User: A lone phenylalanine sits on the helical face of Methanoculleus PBS lyase where this nanobody is modelled.

Target: MPTIDEIDTMRDARDVDGLIRALADPDEFVRSQAALSLGTLADPRAEEPLARVKSEDPSASVREAAATAHRWVVGRLREIEATR

Starting nanobody: QVQLVESGGGLVQAGASLRLSCAASGSLLSSGINFMGWYRQAPGKQRELVAAINASGSSTNYADSVKGRFTISRDRAKNMVYLQMNSLKPEDTAVYYCNFLAAYAGRIYRSWGQGTQVTVSS

Folding the sequences together gives this model.
Amino acid sequence: MPTIDEIDTMRDARDVDGLIRALADPDEFVRSQAALSLGTLADPRAEEPLARVKSEDPSASVREAAATAHRWVVGRLREIEATR
Amino acid sequence: QVQLVESGGGLVQAGASLRLSCAASGSLLSSGINFMGWYRQAPGKQRELVAAINASGSSTNYADSVKGRFTISRDRAKNMVYLQMNSLKPEDTAVYYCNFLAAYAGRIYRSWGQGTQVTVSS
């Protein structure tokens, strides 16, 4: 099971692909922390994976984290579009 | 920001029980998504998760090495988190850290306590 330090390290390094892979971890706390980390990075690659997790994850806690993170990603993308 | 104060560590014999407490205070305790938990670090080892609990208390997780012996609980009204440690073993010897994580307004806020030493003699 990844430690908090490993998820934090991926976020600090902007390892979006690593964090997306962590969305499939068997441990729901790893999935939640990966989702929130992707939300703070707001990379467009995370939009689809977060949308899927927020609707499909068996854990209500993970679905909540993914929904929050997804809103952050979508909000940032709209913000960028609005600053033409 | 959140401040965490641990208590309840000490020196005990193998087979004994201890209860760790963590008092949280600060402005983000009710904001957004949050988690509390306990981590431990033994000399020469990486810090590892022991137990974690979400804001509502509906979801808990335990390291395999402590399942069936340790129980995490949370008193949301008092902003307390507890770790009941039963059937303690020498390999449970470590500094135990309380951890708080909040996700709010597009940011992650993480806090650690100072740590409390648990020593289990054989």

Advisor: That is target F29; both chains are numbered sequentially, without antibody numbering. All structures and binding changes here are computed predictions, not observations.

User: Binder I108 rests against target R11, L36 and T40, and binder R110 forms a salt bridge with target D8. Would I108->E with R110->N, in CDR3, leave binding unaffected?

Advisor: No, predicted binding drops sharply, and no reliable pose emerges. Losing both a hydrophobic contact and a charge pair is the likely cause. The starting design remains the current lead.

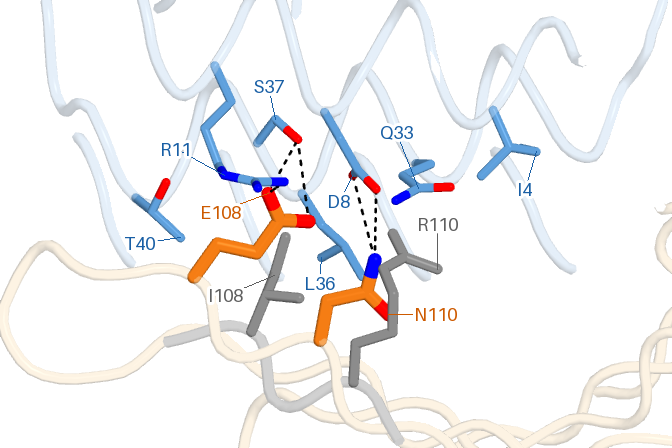
I108->E and R110->N near target D8, R11 and L36, with old side chains gray, new ones orange and target residues blue. Only one of the repeated predictions is pictured each time, with dashes for its possible hydrogen bonds; only those that persist from model to model count as bonds in the text.

User: Binder A52 in CDR2 touches target F29, while L101 in CDR3 grazes target L36. Is A52->L with L101->F neutral?

Advisor: No, it is predicted to help, and this design becomes the current lead. L52 reaches target I4 and F29, and F101 lies against target Q33 and L36. Binder F35 gains target Q33, though binder Y39 loses target I4. Either larger side chain may fill spare room.

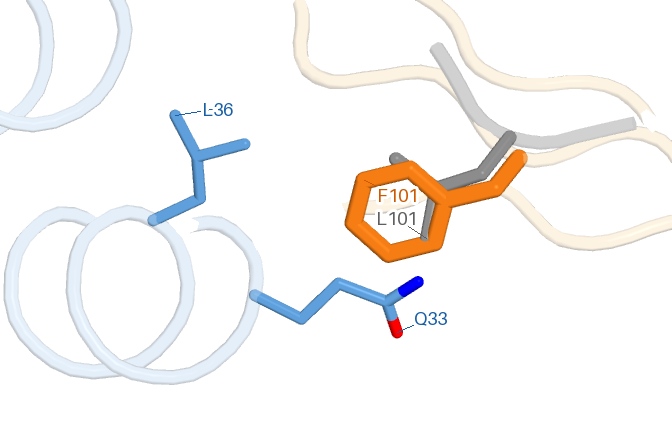
L101->F beside target Q33 and L36.

User: Binder F35 in CDR1 contacts target F29, S32 and Q33; G106 in CDR3 skims target T40 and W72. Do F35->Y and G106->Y tighten or loosen the complex?

Advisor: Neither; modelled binding is about the same, so the current lead stays. Y35 loses target S32 while Y106 settles against target W72, possibly an even trade.

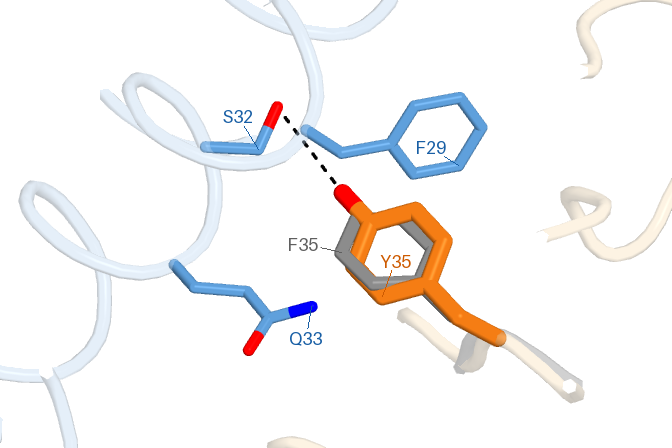
F35->Y beside target F29, S32 and Q33.

User: Binder I53 in CDR2 brushes target F29, A105 in CDR3 brushes target W72, and I108 covers target R11, L36, S37 and T40. Would I53->N, A105->M and I108->F leave binding unchanged?

Advisor: No, it is expected to fall. F108 keeps the same partners, but N53 and M105 make no lasting contact, and binder F35 loses target Q33. No single substitution can be blamed.

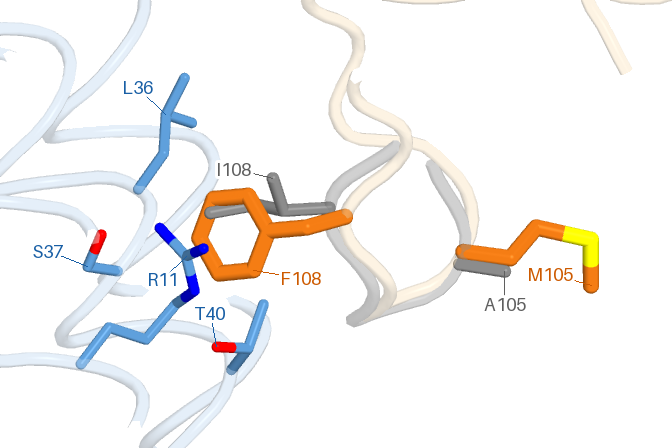
I108->F and A105->M with target R11, L36, S37 and T40.

User: With binder F35 on target F29, S32 and Q33, and binder I53 just reaching that F29, is F35->H with I53->F neutral?

Advisor: No, it is computed to be detrimental. H35 only grazes target Q33, and F53 has no stable partner. Despite new framework contacts, binder S59 and N61 lose their hydrogen bonds to target E28 and D27. The more polar histidine may cover target F29 poorly.

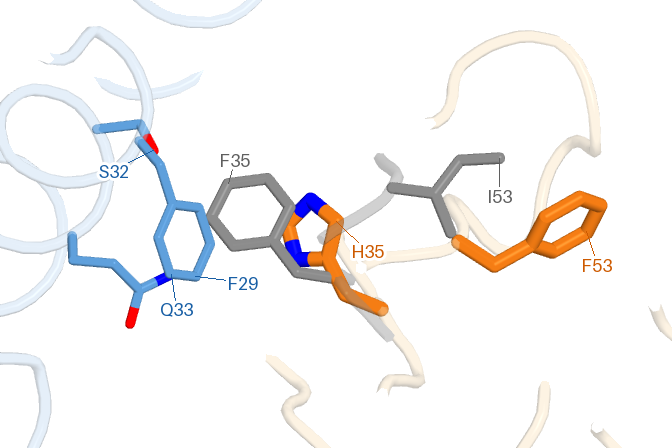
F35->H and I53->F near target F29, S32 and Q33.

User: Binder I33 in CDR1 meets target L36, E64 and T68; A103 in CDR3 meets target L36 and W72. Do I33->P and A103->G tighten or loosen the complex?

Advisor: They tighten the modelled complex greatly, and both enter the current lead. P33 keeps those partners and adds target A65, while G103 retains only faint contact and binder F35 loses target S32. Proline may stiffen CDR1 and glycine may let CDR3 settle, but their contributions are not separated.

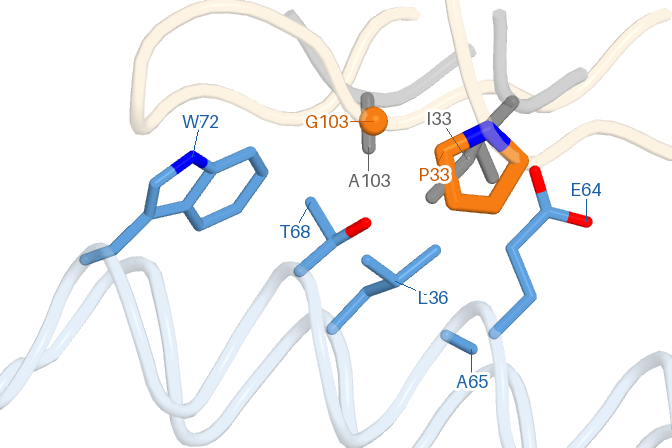
I33->P and A103->G with target L36, A65, T68 and W72.

User: Binder P33 now sits on target L36, E64, A65 and T68, and binder F101 on target Q33. Would P33->F with F101->L leave binding unaffected?

Advisor: No, predicted binding falls steeply. L101 still touches target Q33, but F33 misses target A65, and binder N54 slips off target F29. Proline's compact ring may fit better here, though the smaller residue at 101 could also matter.

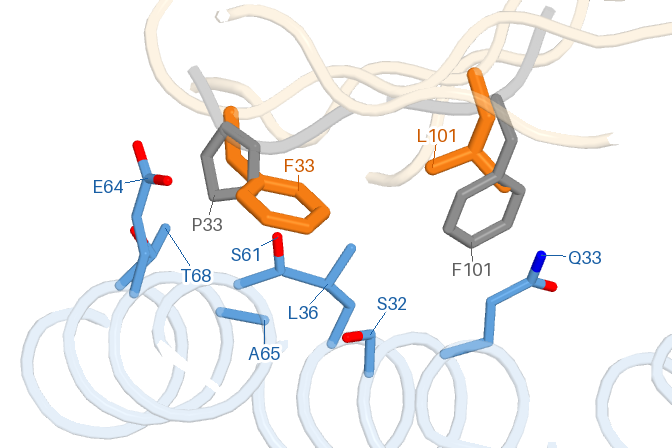
P33->F and F101->L near target Q33, L36 and A65.

User: Binder L52 touches target I4 and F29, G103 skims target L36 and W72, and I108 covers the patch around target L36. Are L52->A, G103->A and I108->E neutral together?

Advisor: No, they are predicted to be very harmful, leaving no dependable pose. Both designs with E108 behave this way, suggesting that a partly buried carboxylate suits this patch badly, although neither isolates it.

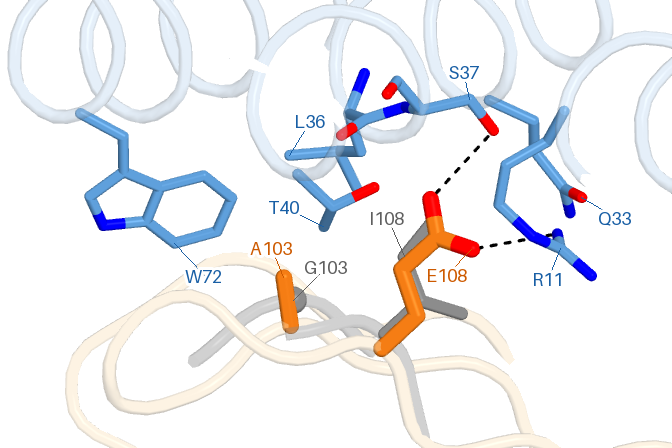
I108->E and G103->A near target R11, L36, T40 and W72.

User: In CDR3, R107 grazes target T40 and W72, while R110 pairs with target D8 and hydrogen-bonds to target Q33. Do R107->Y and R110->M tighten or loosen the complex?

Advisor: They loosen it severely in the model, which cannot place the binder with confidence. Methionine offers neither arginine's charge nor its hydrogen-bond donors, a plausible cause.

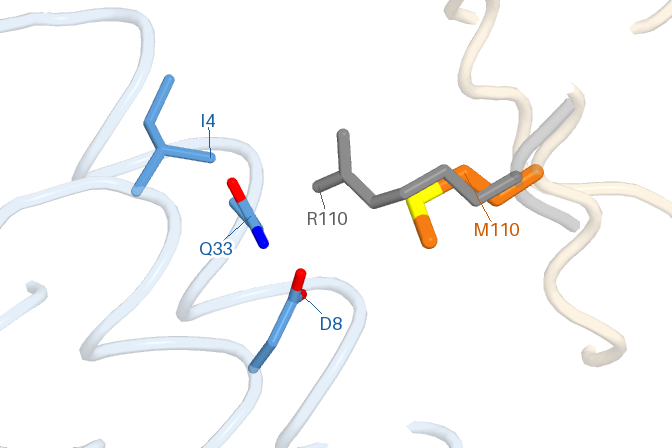
R110->M laid onto the earlier design's pose, near target I4, D8 and Q33.

User: Binder I53 and T60 in CDR2 lightly touch target F29, as Y104 in CDR3 does target W72. Would I53->E, T60->S and Y104->F leave binding as it is?

Advisor: No, computed binding is much weaker. All three light contacts persist, while binder F35 regains target S32 and binder I108 loses target S37. The contacts do not explain so large a drop.

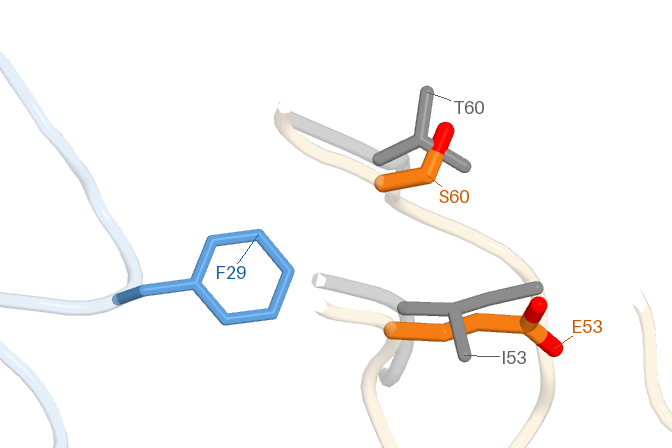
I53->E and T60->S beside target F29.

User: Binder F35 and N54 both lean on target F29, and N54, in CDR2, hydrogen-bonds to target S61. Is F35->Y with N54->Y neutral?

Advisor: No, it is predicted to be highly detrimental, with no trustworthy pose. Y35 appears tolerated in an earlier design, so crowding by Y54 is the likelier cause, though the backgrounds differ.

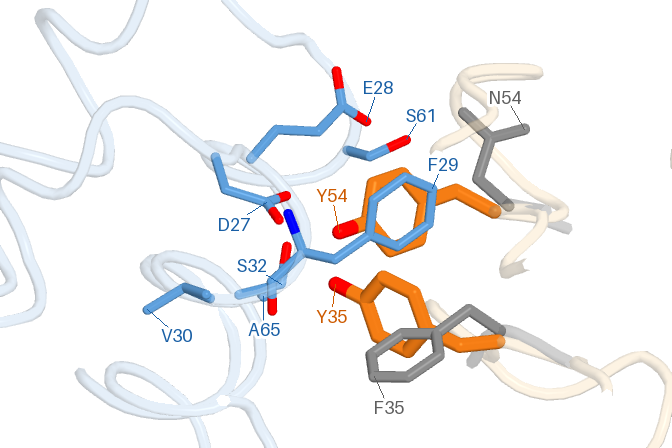
N54->Y and F35->Y laid onto the earlier design's pose, near target F29, S32 and S61.

User: Binder L52 contacts target I4 and F29, S59 in CDR2 hydrogen-bonds to target E28, and G103 skims target L36 and W72. Do L52->Q, S59->G and G103->A tighten or loosen the complex?

Advisor: They loosen the modelled complex. Q52 keeps only target F29, G59 loses the hydrogen bond, and binder P33 loses target E64. A103 presses more closely on target L36 and W72, apparently without compensating. The missing serine hydroxyl may contribute.

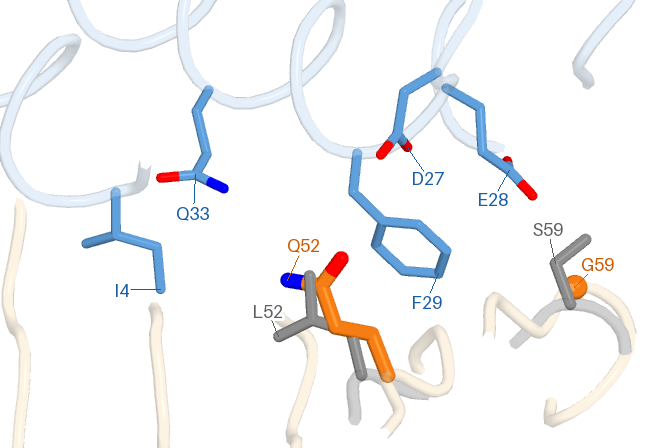
L52->Q and S59->G near target I4, E28 and F29.

User: Binder G106 grazes target T40 and W72, I108 covers the target L36 patch, and R110 holds target D8 and Q33. Would G106->F, I108->T and R110->W leave binding unaffected?

Advisor: No, expected binding drops heavily, and the pose shifts. F106 finds no steady partner, T108 merely brushes target T40, and W110 lies on target Q33 without a salt bridge. CDR3 probably loses two anchors at once.

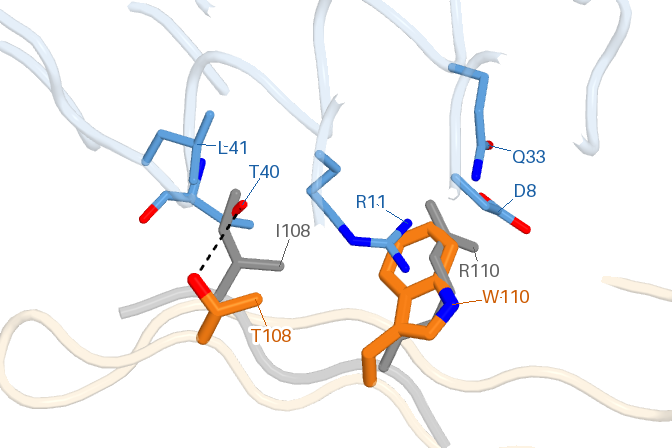
I108->T and R110->W near target D8, Q33 and T40, with the old binder laid onto the new pose.

User: Binder Y104 just reaches target W72, and R110 engages target D8 and Q33. Is Y104->N with R110->N neutral?

Advisor: No, the predicted loss is large, and the pose is uncertain. Asparagine is short and uncharged, so it cannot replace the salt bridge. Every design replacing R110 fares far worse, though always alongside other substitutions.

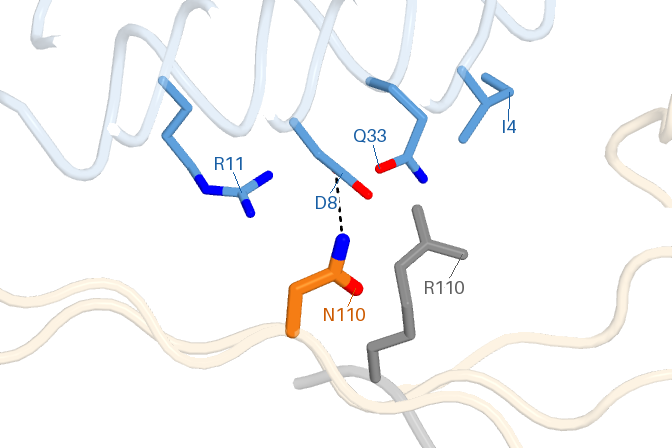
R110->N near target I4, D8, R11 and Q33.

User: Binder G32 in CDR1 skims target E64, L52 touches target I4 and F29, and I108 covers target R11, L36, S37 and T40. Do G32->S, L52->A and I108->V tighten or loosen the complex?

Advisor: They tighten it in the model, making this the current lead. Binder S32 hydrogen-bonds to target E64, which binder P33 releases. A52 gives up target I4, and V108 target S37. Binder R47 gains a salt bridge to target D5, and the G106 backbone a hydrogen bond to target T40. These polar links may outweigh the lost packing.

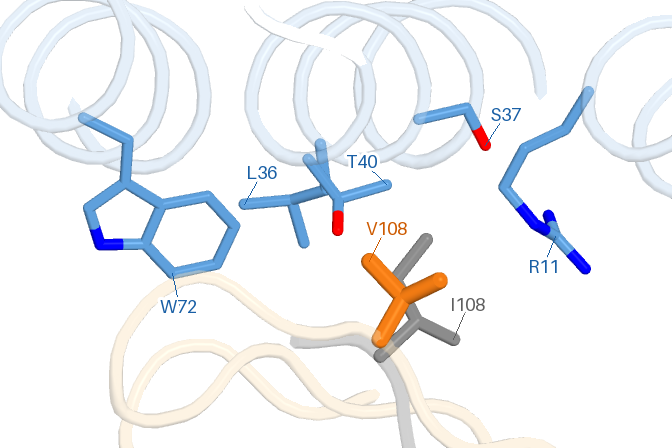
I108->V beside target R11, L36, S37 and T40.

User: Binder Y104 grazes target W72, and G106 has that backbone bond to target T40. Would Y104->W with G106->I leave binding unchanged?

Advisor: No, predicted binding declines. W104 still hardly reaches target W72, and I106 rests against it but loses the hydrogen bond. Glycine may permit a backbone shape that branched isoleucine resists.

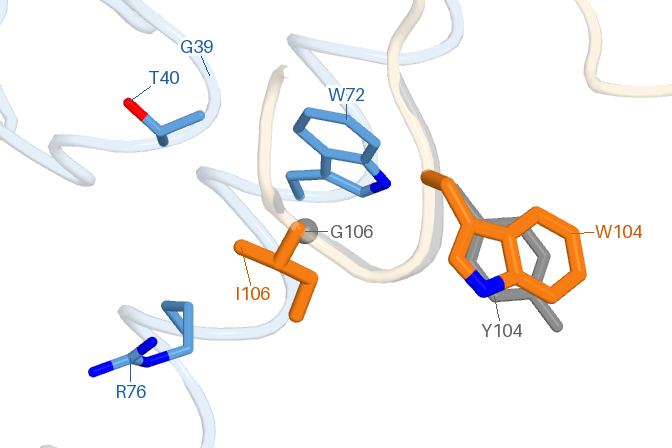
G106->I and Y104->W near target T40 and W72.

User: Which design is best overall?

Advisor: The current lead, predicted to bind far better than the start, with a confidently modelled interface. It carries G32->S, I33->P, L101->F, A103->G and I108->V; position 52 is back to alanine.

Final nanobody: QVQLVESGGGLVQAGASLRLSCAASGSLLSSSPNFMGWYRQAPGKQRELVAAINASGSSTNYADSVKGRFTISRDRAKNMVYLQMNSLKPEDTAVYYCNFFAGYAGRVYRSWGQGTQVTVSS

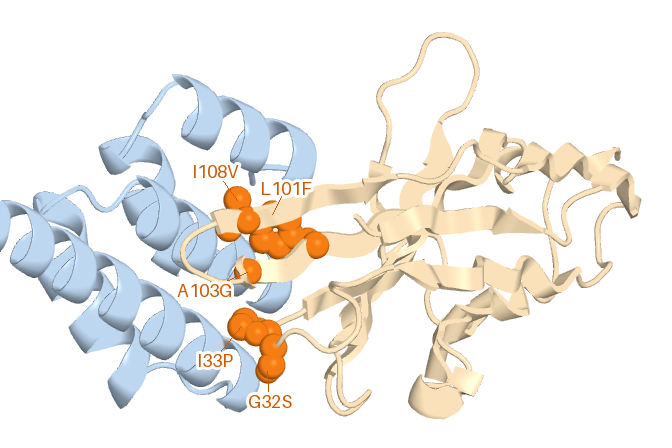
The whole final complex, with the target pale blue, the binder pale orange and side chains that differ from the start as orange spheres.

User: What does this target want from a binder?

Advisor: The substitutions come in groups, so individual preferences are inferences. The predictions favor hydrophobic cover over target L36: proline at binder 33, phenylalanine at 101, and valine or isoleucine at 108. Around target F29, they favor an aromatic ring at binder 35, alanine or leucine at 52, and asparagine at 54.

Polar contacts surround this core. Binder R110 and framework R47 pair with target D8 and D5, while binder S32, S59 and N61 hydrogen-bond to target E64, E28 and D27, respectively. Glycines at binder 103 and 106 seem to suit CDR3, and extra bulk toward target W72 brings no predicted gain.

The predictions disfavor designs that replace binder R110 or I53, put glutamate at 108, or place large aromatics at 33 or 54.